Target: NUDIX hydrolase from Amycolatopsis

Target sequence: MNAMKTTAAATSSAMETGTGEPVHHATNAVVLAPSARREMCVLLVERDQAPHAGQWGLPGGVCQPGESPAEVAVRRAREKTGIDLTGAELVHASSRDEGRDTAGRYVTVSYAVLLPQPVPVQVGDMVRQARWWPVAEALREQLAFDHERIIRDALAVTDRSIG

Starting minibinder sequence: MLAFDNFDDLFVMLMKKMYEYFLKHYEKFGLKDPKDVPDDELSEYLYSEENVDKFQAFFKSFRKEKRR

Predicted starting complex, target first:
Amino acid sequence: MNAMKTTAAATSSAMETGTGEPVHHATNAVVLAPSARREMCVLLVERDQAPHAGQWGLPGGVCQPGESPAEVAVRRAREKTGIDLTGAELVHASSRDEGRDTAGRYVTVSYAVLLPQPVPVQVGDMVRQARWWPVAEALREQLAFDHERIIRDALAVTDRSIG
Amino acid sequence: MLAFDNFDDLFVMLMKKMYEYFLKHYEKFGLKDPKDVPDDELSEYLYSEENVDKFQAFFKSFRKEKRR
Repeated sequence: MNAMKTTAAATSSAMETGTGEPVHHATNAVVLAPSARREMCVLLVERDQAPHAGQWGLPGGVCQPGESPAEVAVRRAREKTGIDLTGAELVHASSRDEGRDTAGRYVTVSYAVLLPQPVPVQVGDMVRQARWWPVAEALREQLAFDHERIIRDALAVTDRSIG
Repeated sequence: MLAFDNFDDLFVMLMKKMYEYFLKHYEKFGLKDPKDVPDDELSEYLYSEENVDKFQAFFKSFRKEKRR
């Protein structure tokens, strides 16, 4: 006579465990600057962690609950490279909702940041190197994830904002 | 004859637009008339300790003006 309780408990347990894949919110900063060598440059990091360990890519990271993507972009860029983007204008470059990684679905917002010149950077959290790259070289490199596409989006939005 | 890539064109356009804005607005940021600074000294002038904060304020204003 407890079949109804057993069925209700089983139904309740299945509903409590959830069934959807986790959705992660992430962000990247595409930091651009004209150099004294008359080239547009982009700030890249050599990744220290899987996936794509040893590849170059944009500084960024996963958003924690309650964090805005713009705040995370500024914070992670500083933690990974030492760059201080306080007061810099972040311009939305792209949003992507793709399952890029085996770890689940990622919703990624990327920002363009234009500086008047490259500033010194340093090796920080979870990276092997941090370096300003001429954009032409960066776009010929096999970058992590879809970061080539994100750089192209940031260049396009920056071009529109100037002209 | 070689064509520039889009990013080379972006650099040239940025420099041109920034200089045009600078010609109109240098005075309100407390900077010299750029026509009074030799071209090969302008970068050193703007990034000097004396002027870098003024130039950063100028650049922020330039970016805000161009955002649409």

All structures and binding outcomes here were computed, not measured, and should be read as predictions.

## Candidate 1: M13R

Once M13R was introduced, the design was predicted to bind more tightly. Binder M13, in helix 1, had rested against target I162. The arginine instead formed a salt bridge with target D159 while binder L10 picked up I162, so the gain plausibly came from adding a charge pair. This became the current lead.

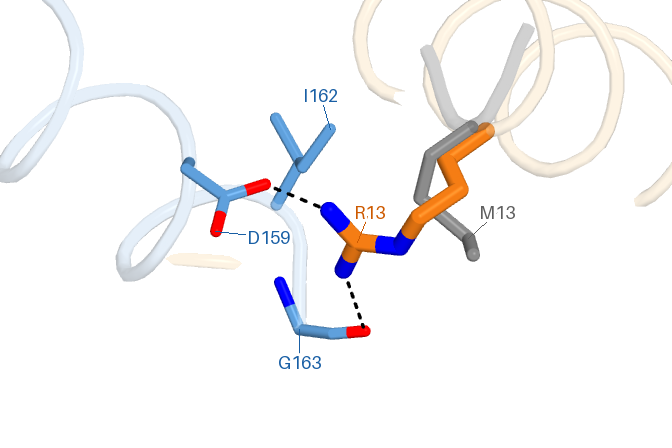
M13R near target D159, I162 and G163, with the old side chain gray, the new one orange and target residues blue. These views use one predicted model apiece and draw its polar contacts as dashes; only those that persist from model to model count as bonds in the text.

## Candidate 2: F7S, F59I

With F7S and F59I on the binder, predicted affinity fell far below the current lead's. Binder F7, in a loop, had covered target V135, A136, L139 and L155, and F59, in helix 3, had covered target L114, L115 and P116. No reliable bound arrangement emerged, leaving no new contacts to interpret. Both mutations were dropped.

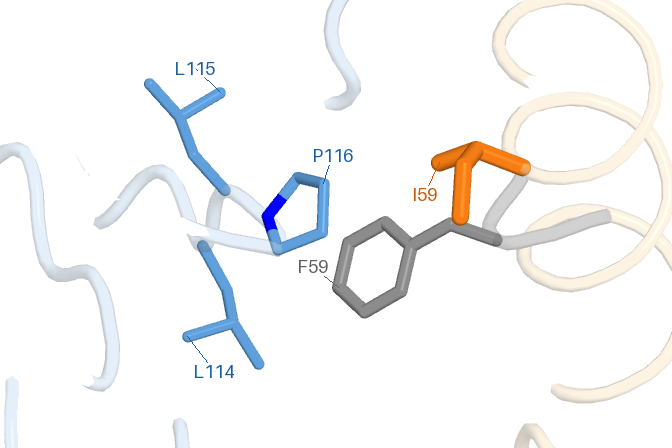
F59I with target L114, L115 and P116.

## Candidate 3: F4L, F7G

After F4L and F7G, the binder was predicted to hold the target more tightly. Binder L4 lay against target R152 as F4 had, while G7 only grazed the hydrophobic patch. However, binder N6 gained a backbone-to-backbone hydrogen bond with target A136, and L10 traded target I162 for L155. Removing the ring may have let the loop settle closer. Both mutations were kept.

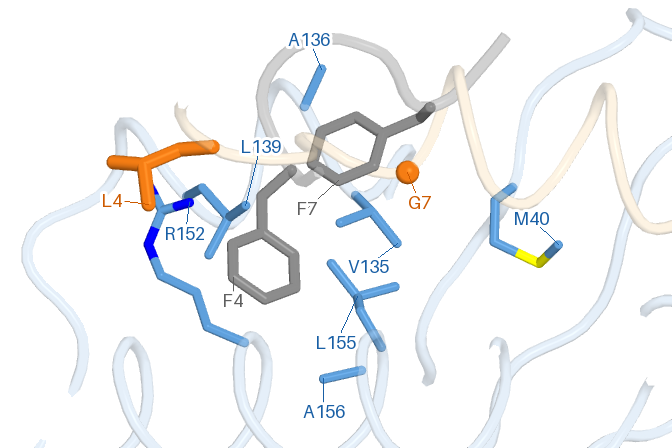
F7G and F4L with target residues including V135, A136, R152 and L155.

## Candidate 4: F55Y

F55Y amounted to a predicted improvement. In binder helix 3, the ring stayed against target P116, and the added hydroxyl hydrogen-bonded to that proline's backbone. Tyrosine probably suited a site offering both a nonpolar surface and a carbonyl. Binder S43 also met target A36, and Y55 joined the current lead.

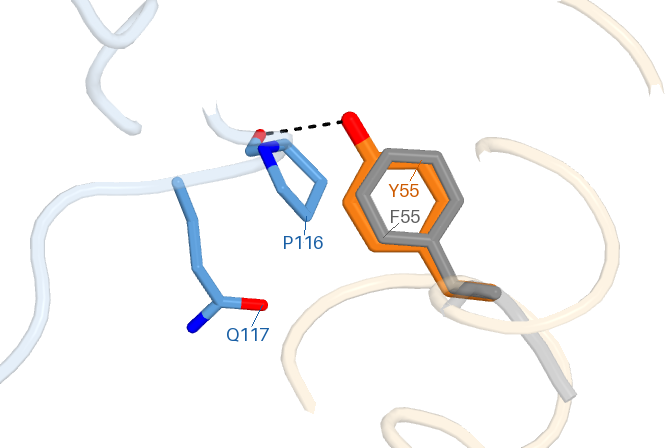
F55Y beside target P116 and Q117.

## Candidate 5: L10K, R13N

When L10K and R13N were applied, modeled binding weakened sharply. In helix 1, L10 had contacted target M40, L155, T158 and D159; lysine lost M40 and T158 and added A156. Binder N13 offered target D159 a hydrogen bond in place of the salt bridge. The binder shifted, and N6 left target A136. Charge at a largely nonpolar site and the lost ion pair may both have hurt. Neither mutation was kept.

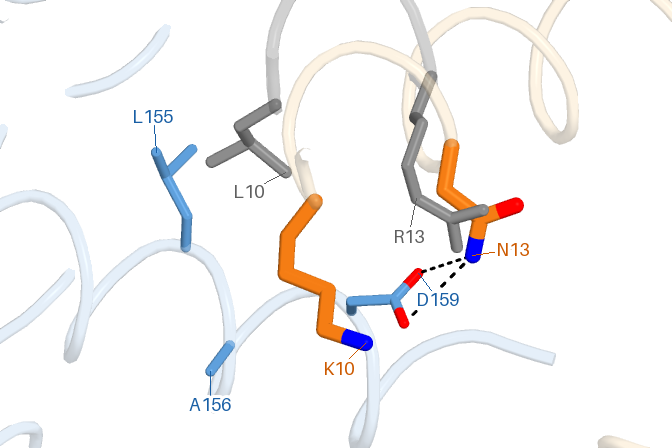
L10K and R13N near target L155, A156 and D159, with the old binder overlaid on the new pose.

## Candidate 6: Y47F, F59H

What Y47F and F59H did to predicted binding was reduce it greatly. In helix 2, F47 retained its packing but could not hydrogen-bond to the backbone of target P34. The smaller, more polar H59 kept target P116 but lost L114 and L115, and binder R63 lost its salt bridge to target E89. Either mutation could have been responsible, and the current lead stood.

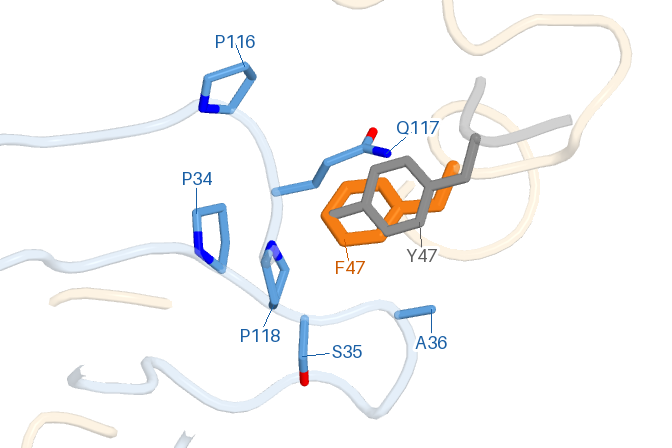
Y47F among target P34, S35, A36 and P116 to P118.

## Candidate 7: G7F

Once G7F was introduced, the design became a much weaker binder in the model. The restored ring lay on target V135, L139 and L155, but binder N6 lost its hydrogen bond to target A136 and L10 lost target L155. This isolated reversal suggested that close backbone approach mattered more than filling the patch. G7 stayed.

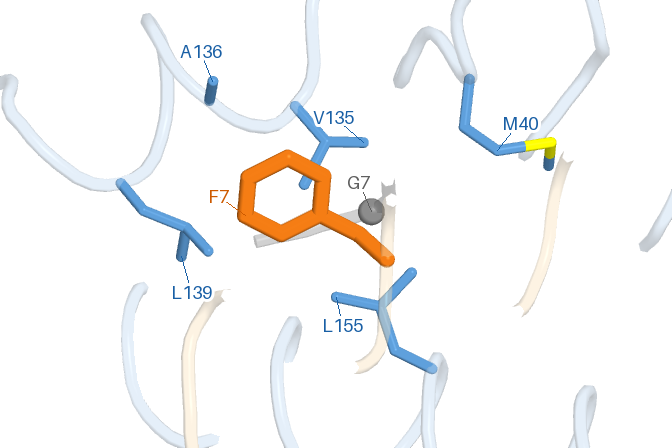
G7F facing target M40, V135, A136, L139 and L155.

## Candidate 8: A3E, N6W, Y55L, F59Y

With A3E, N6W, Y55L and F59Y on the binder, computed affinity dropped steeply. Position 3 still had no stable contact, W6 lost target A136, and L55 gave up target P116 and only brushed Q117. Binder Y59 kept its packing and added a hydrogen bond to the backbone of target L114. The losses at 6 and 55 probably outweighed that, and the set was discarded.

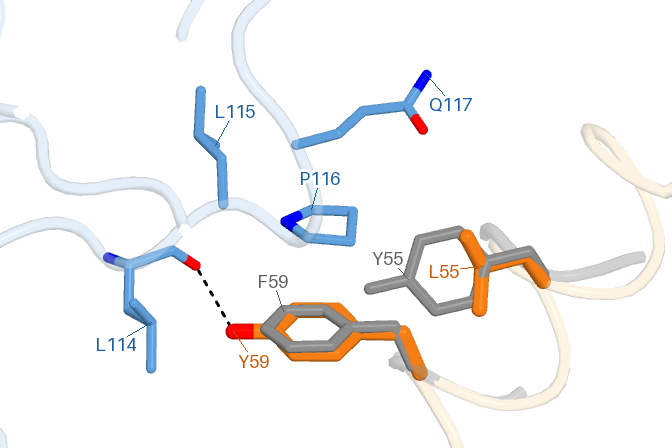
F59Y and Y55L along target L114 to Q117.

## Candidate 9: R13E, K66Q

After R13E and K66Q, the binder was expected to hold on more loosely than the current lead. E13 lay against target I162, having lost arginine's salt bridge to D159 and hydrogen bond to the G163 backbone. Binder Q66, in helix 3, sat more fully on target I162 than lysine had. Placing a negative charge near target D159 was the likelier cost. Neither mutation advanced.

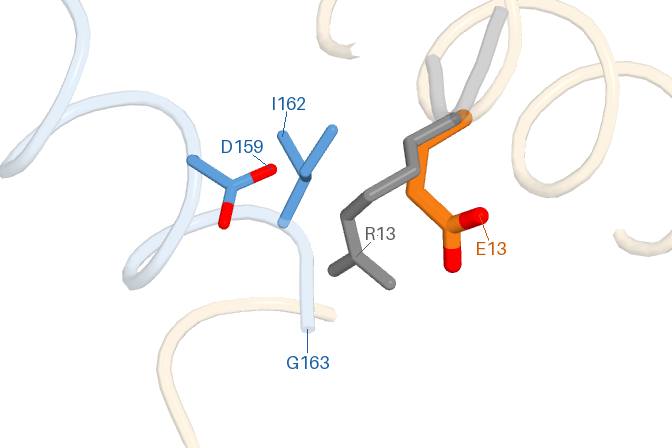
R13E near target D159, I162 and G163.

## Candidate 10: L2K, R63M

Together, L2K and R63M were predicted to be neutral. Loop position 2 made no lasting contact either way. In helix 3, M63 gave up a salt bridge to target E89 and a hydrogen bond to S161, but kept L114 and added I162. Nonpolar packing, with new contacts from binder K17, may have offset the polar losses. The current lead was unchanged.

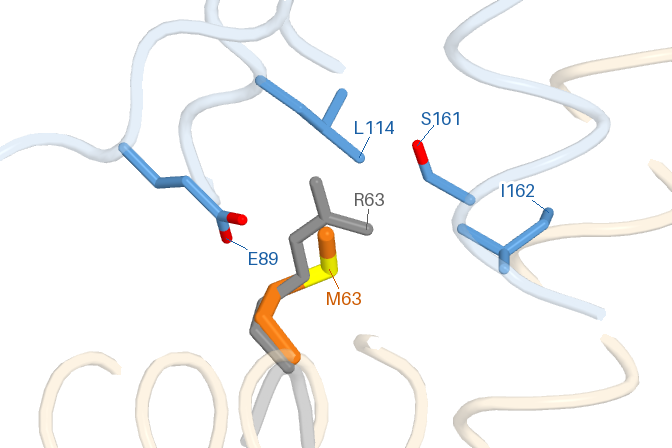
R63M with target E89, L114, S161 and I162.

## Candidate 11: E44D, Y47F

When E44D and Y47F were applied, predicted binding strengthened. In helix 2, E44 had lacked a stable partner, whereas the shorter D44 formed a salt bridge with target R38, which also hydrogen-bonded to the backbone of binder D40. F47 lay on target P34, S35 and A36 without tyrosine's hydrogen bond. Both were adopted, and the tolerance of F47 pointed toward F59H as the trouble in candidate 6.

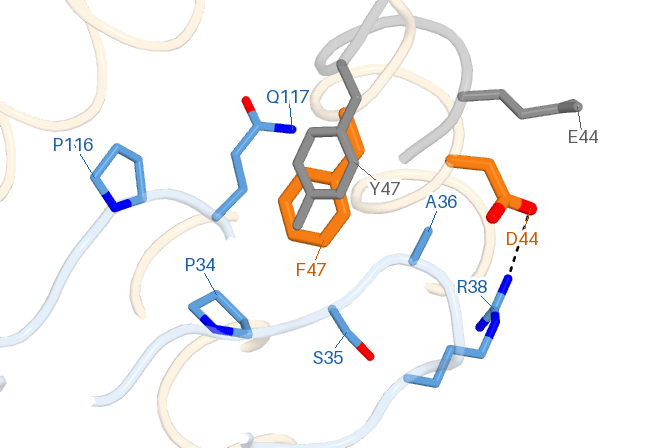
Y47F and E44D with target residues including P34, S35, A36 and R38.

## Candidate 12: M15F, Q56I, S61G, R63M

The computed effect of M15F, Q56I, S61G and R63M was to improve binding. In helix 1, F15 took over methionine's contact with target P34. In helix 3, I56 newly skimmed target P116 and Q117, position 61 remained out of contact, and M63 kept only target L114. Binder F62 also reached target I162. A more hydrophobic face may have helped, though no single mutation could be credited. All four were carried forward.

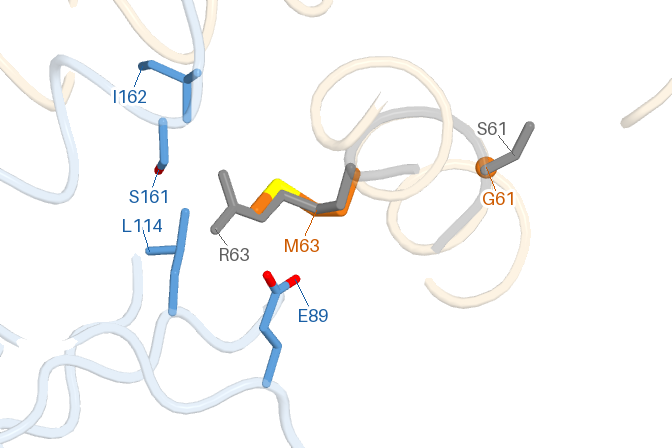
R63M and S61G with target E89, L114, S161 and I162.

## Candidate 13: L14E, F59I

Once L14E and F59I were introduced, predicted binding became far weaker. Binder L14, in helix 1, had nestled among target P34, L114 and I162, an unpromising site for a carboxylate, while F59I removed the ring from target L114 to P116. The binder could not be placed reliably, so the cause remained uncertain. Both were rejected.

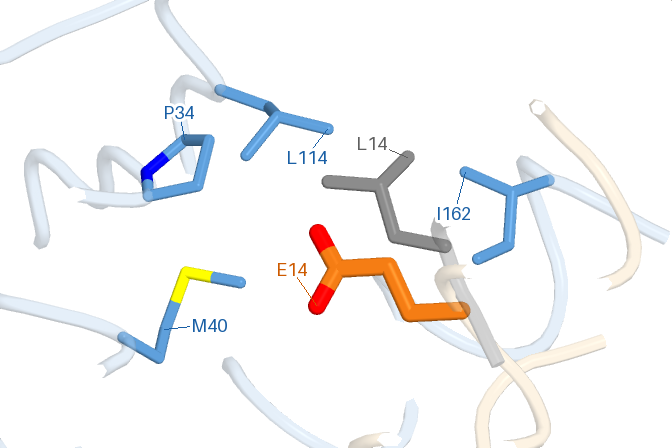
L14E near target P34, M40, L114 and I162, with the variant overlaid on the earlier design's pose.

## Candidate 14: D44T, F59N

With D44T and F59N on the binder, modeled affinity decreased greatly. T44 lost the salt bridge to target R38, and the small, polar N59 left target L114 to P116 altogether, again suggesting that this stretch preferred a large hydrophobic ring. The backbones of binder A3 and D5 also lost hydrogen bonds to target R152. The current lead remained.

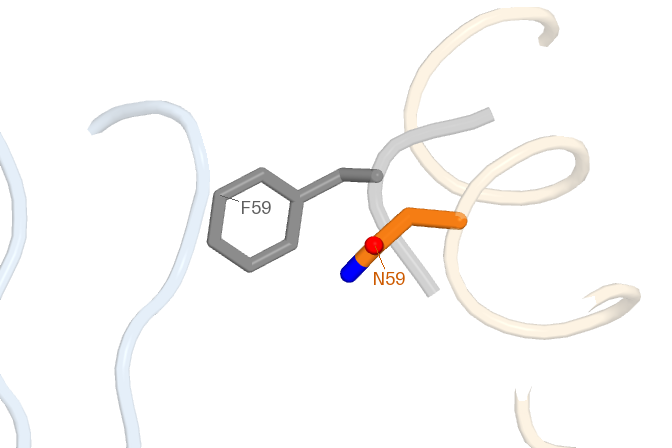
F59N, with the old binder overlaid on the new pose and no target residue near enough to draw.

## Candidate 15: D44E, M63R

After D44E and M63R, the binder was predicted to hold on far more loosely. Target R38 lost its bonds to both binder position 44 and the D40 backbone. Binder R63 exchanged packing on target L114 for a hydrogen bond to S161, without recovering the E89 salt bridge. Losses at the two sites may have compounded, and neither reversal was kept.

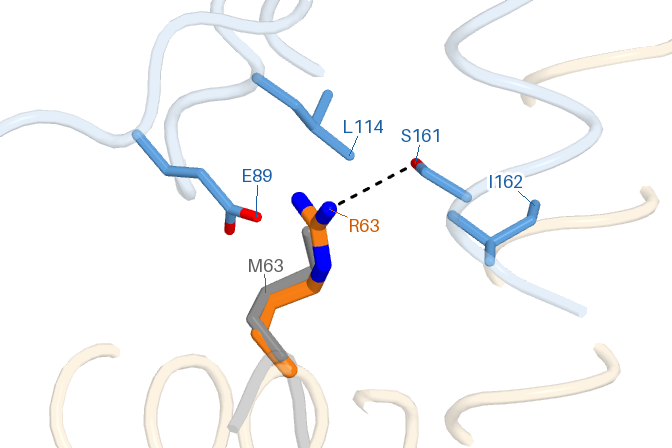
M63R with target E89, L114, S161 and I162.

## Candidate 16: D40Q

D40Q came out as a neutral change in predicted binding. This helix 2 position hydrogen-bonded to target R38 through its backbone both before and after, which likely made the side chain swap unimportant. The current lead kept D40.

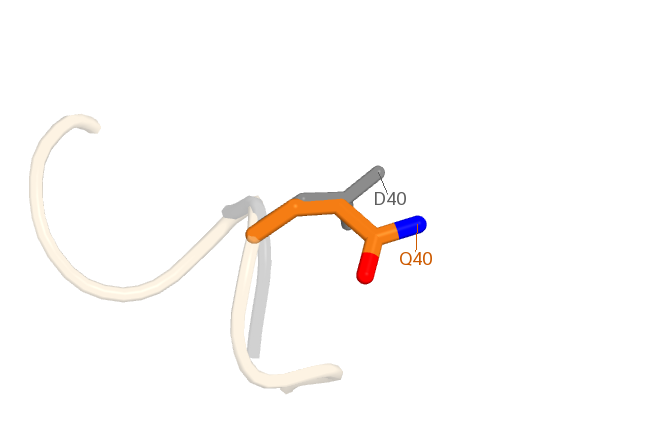
D40Q, with no target residue near enough to draw.

## Candidate 17: A3L, D44T

When A3L and D44T were applied, expected binding stayed about the same. Binder loop position 3 lost its backbone hydrogen bond to target R152, and T44 lost the salt bridge to target R38. The contacts did not explain this tolerance, but it implicated F59N in candidate 14. Neither mutation was adopted.

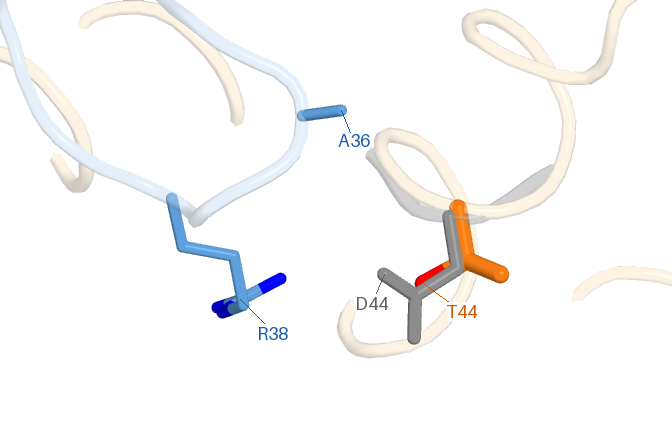
D44T beside target A36 and R38.

## What the target wanted

Candidate 12 was the best overall, with a confidently modeled interface and far better predicted binding than the start. It carried F4L, F7G, M13R, M15F, E44D, Y47F, F55Y, Q56I, S61G and R63M.

Final sequence: MLALDNGDDLFVRLFKKMYEYFLKHYEKFGLKDPKDVPDDELSDYLFSEENVDKYIAFFKGFMKEKRR

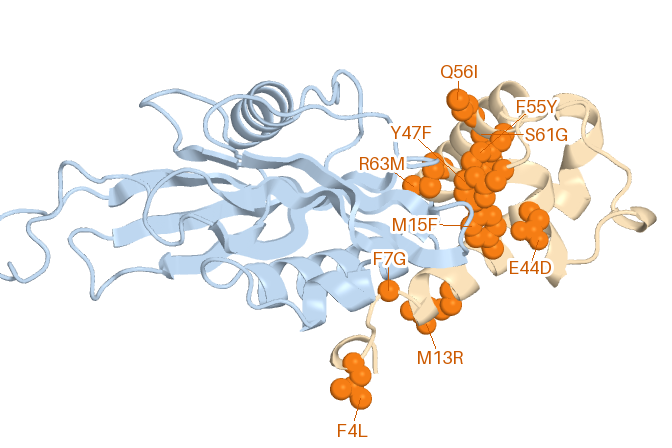
The final complex, with the target pale blue, the binder pale orange and side chains that differ from the start as orange spheres.

The predictions favored a hydrophobic center: binder L10 on target M40 and L155; binder F11, L14, F15 and F47 around target P34; and binder F59 and M63 on target L114, with F59 extending to P116. Every candidate that replaced F59 fared far worse, although each carried other mutations.

Around that center, they favored arginine at binder position 13 for target D159, tyrosine at 55 for the backbone of target P116, and glycine at 7, apparently so that N6 could reach target A136. Aspartate at 44 paired with target R38, though that salt bridge appeared dispensable.

They argued against a bulky ring at binder position 7 and, less directly because mutations were combined, against charge at 10 or 14, an acid at 13, and smaller side chains at 59.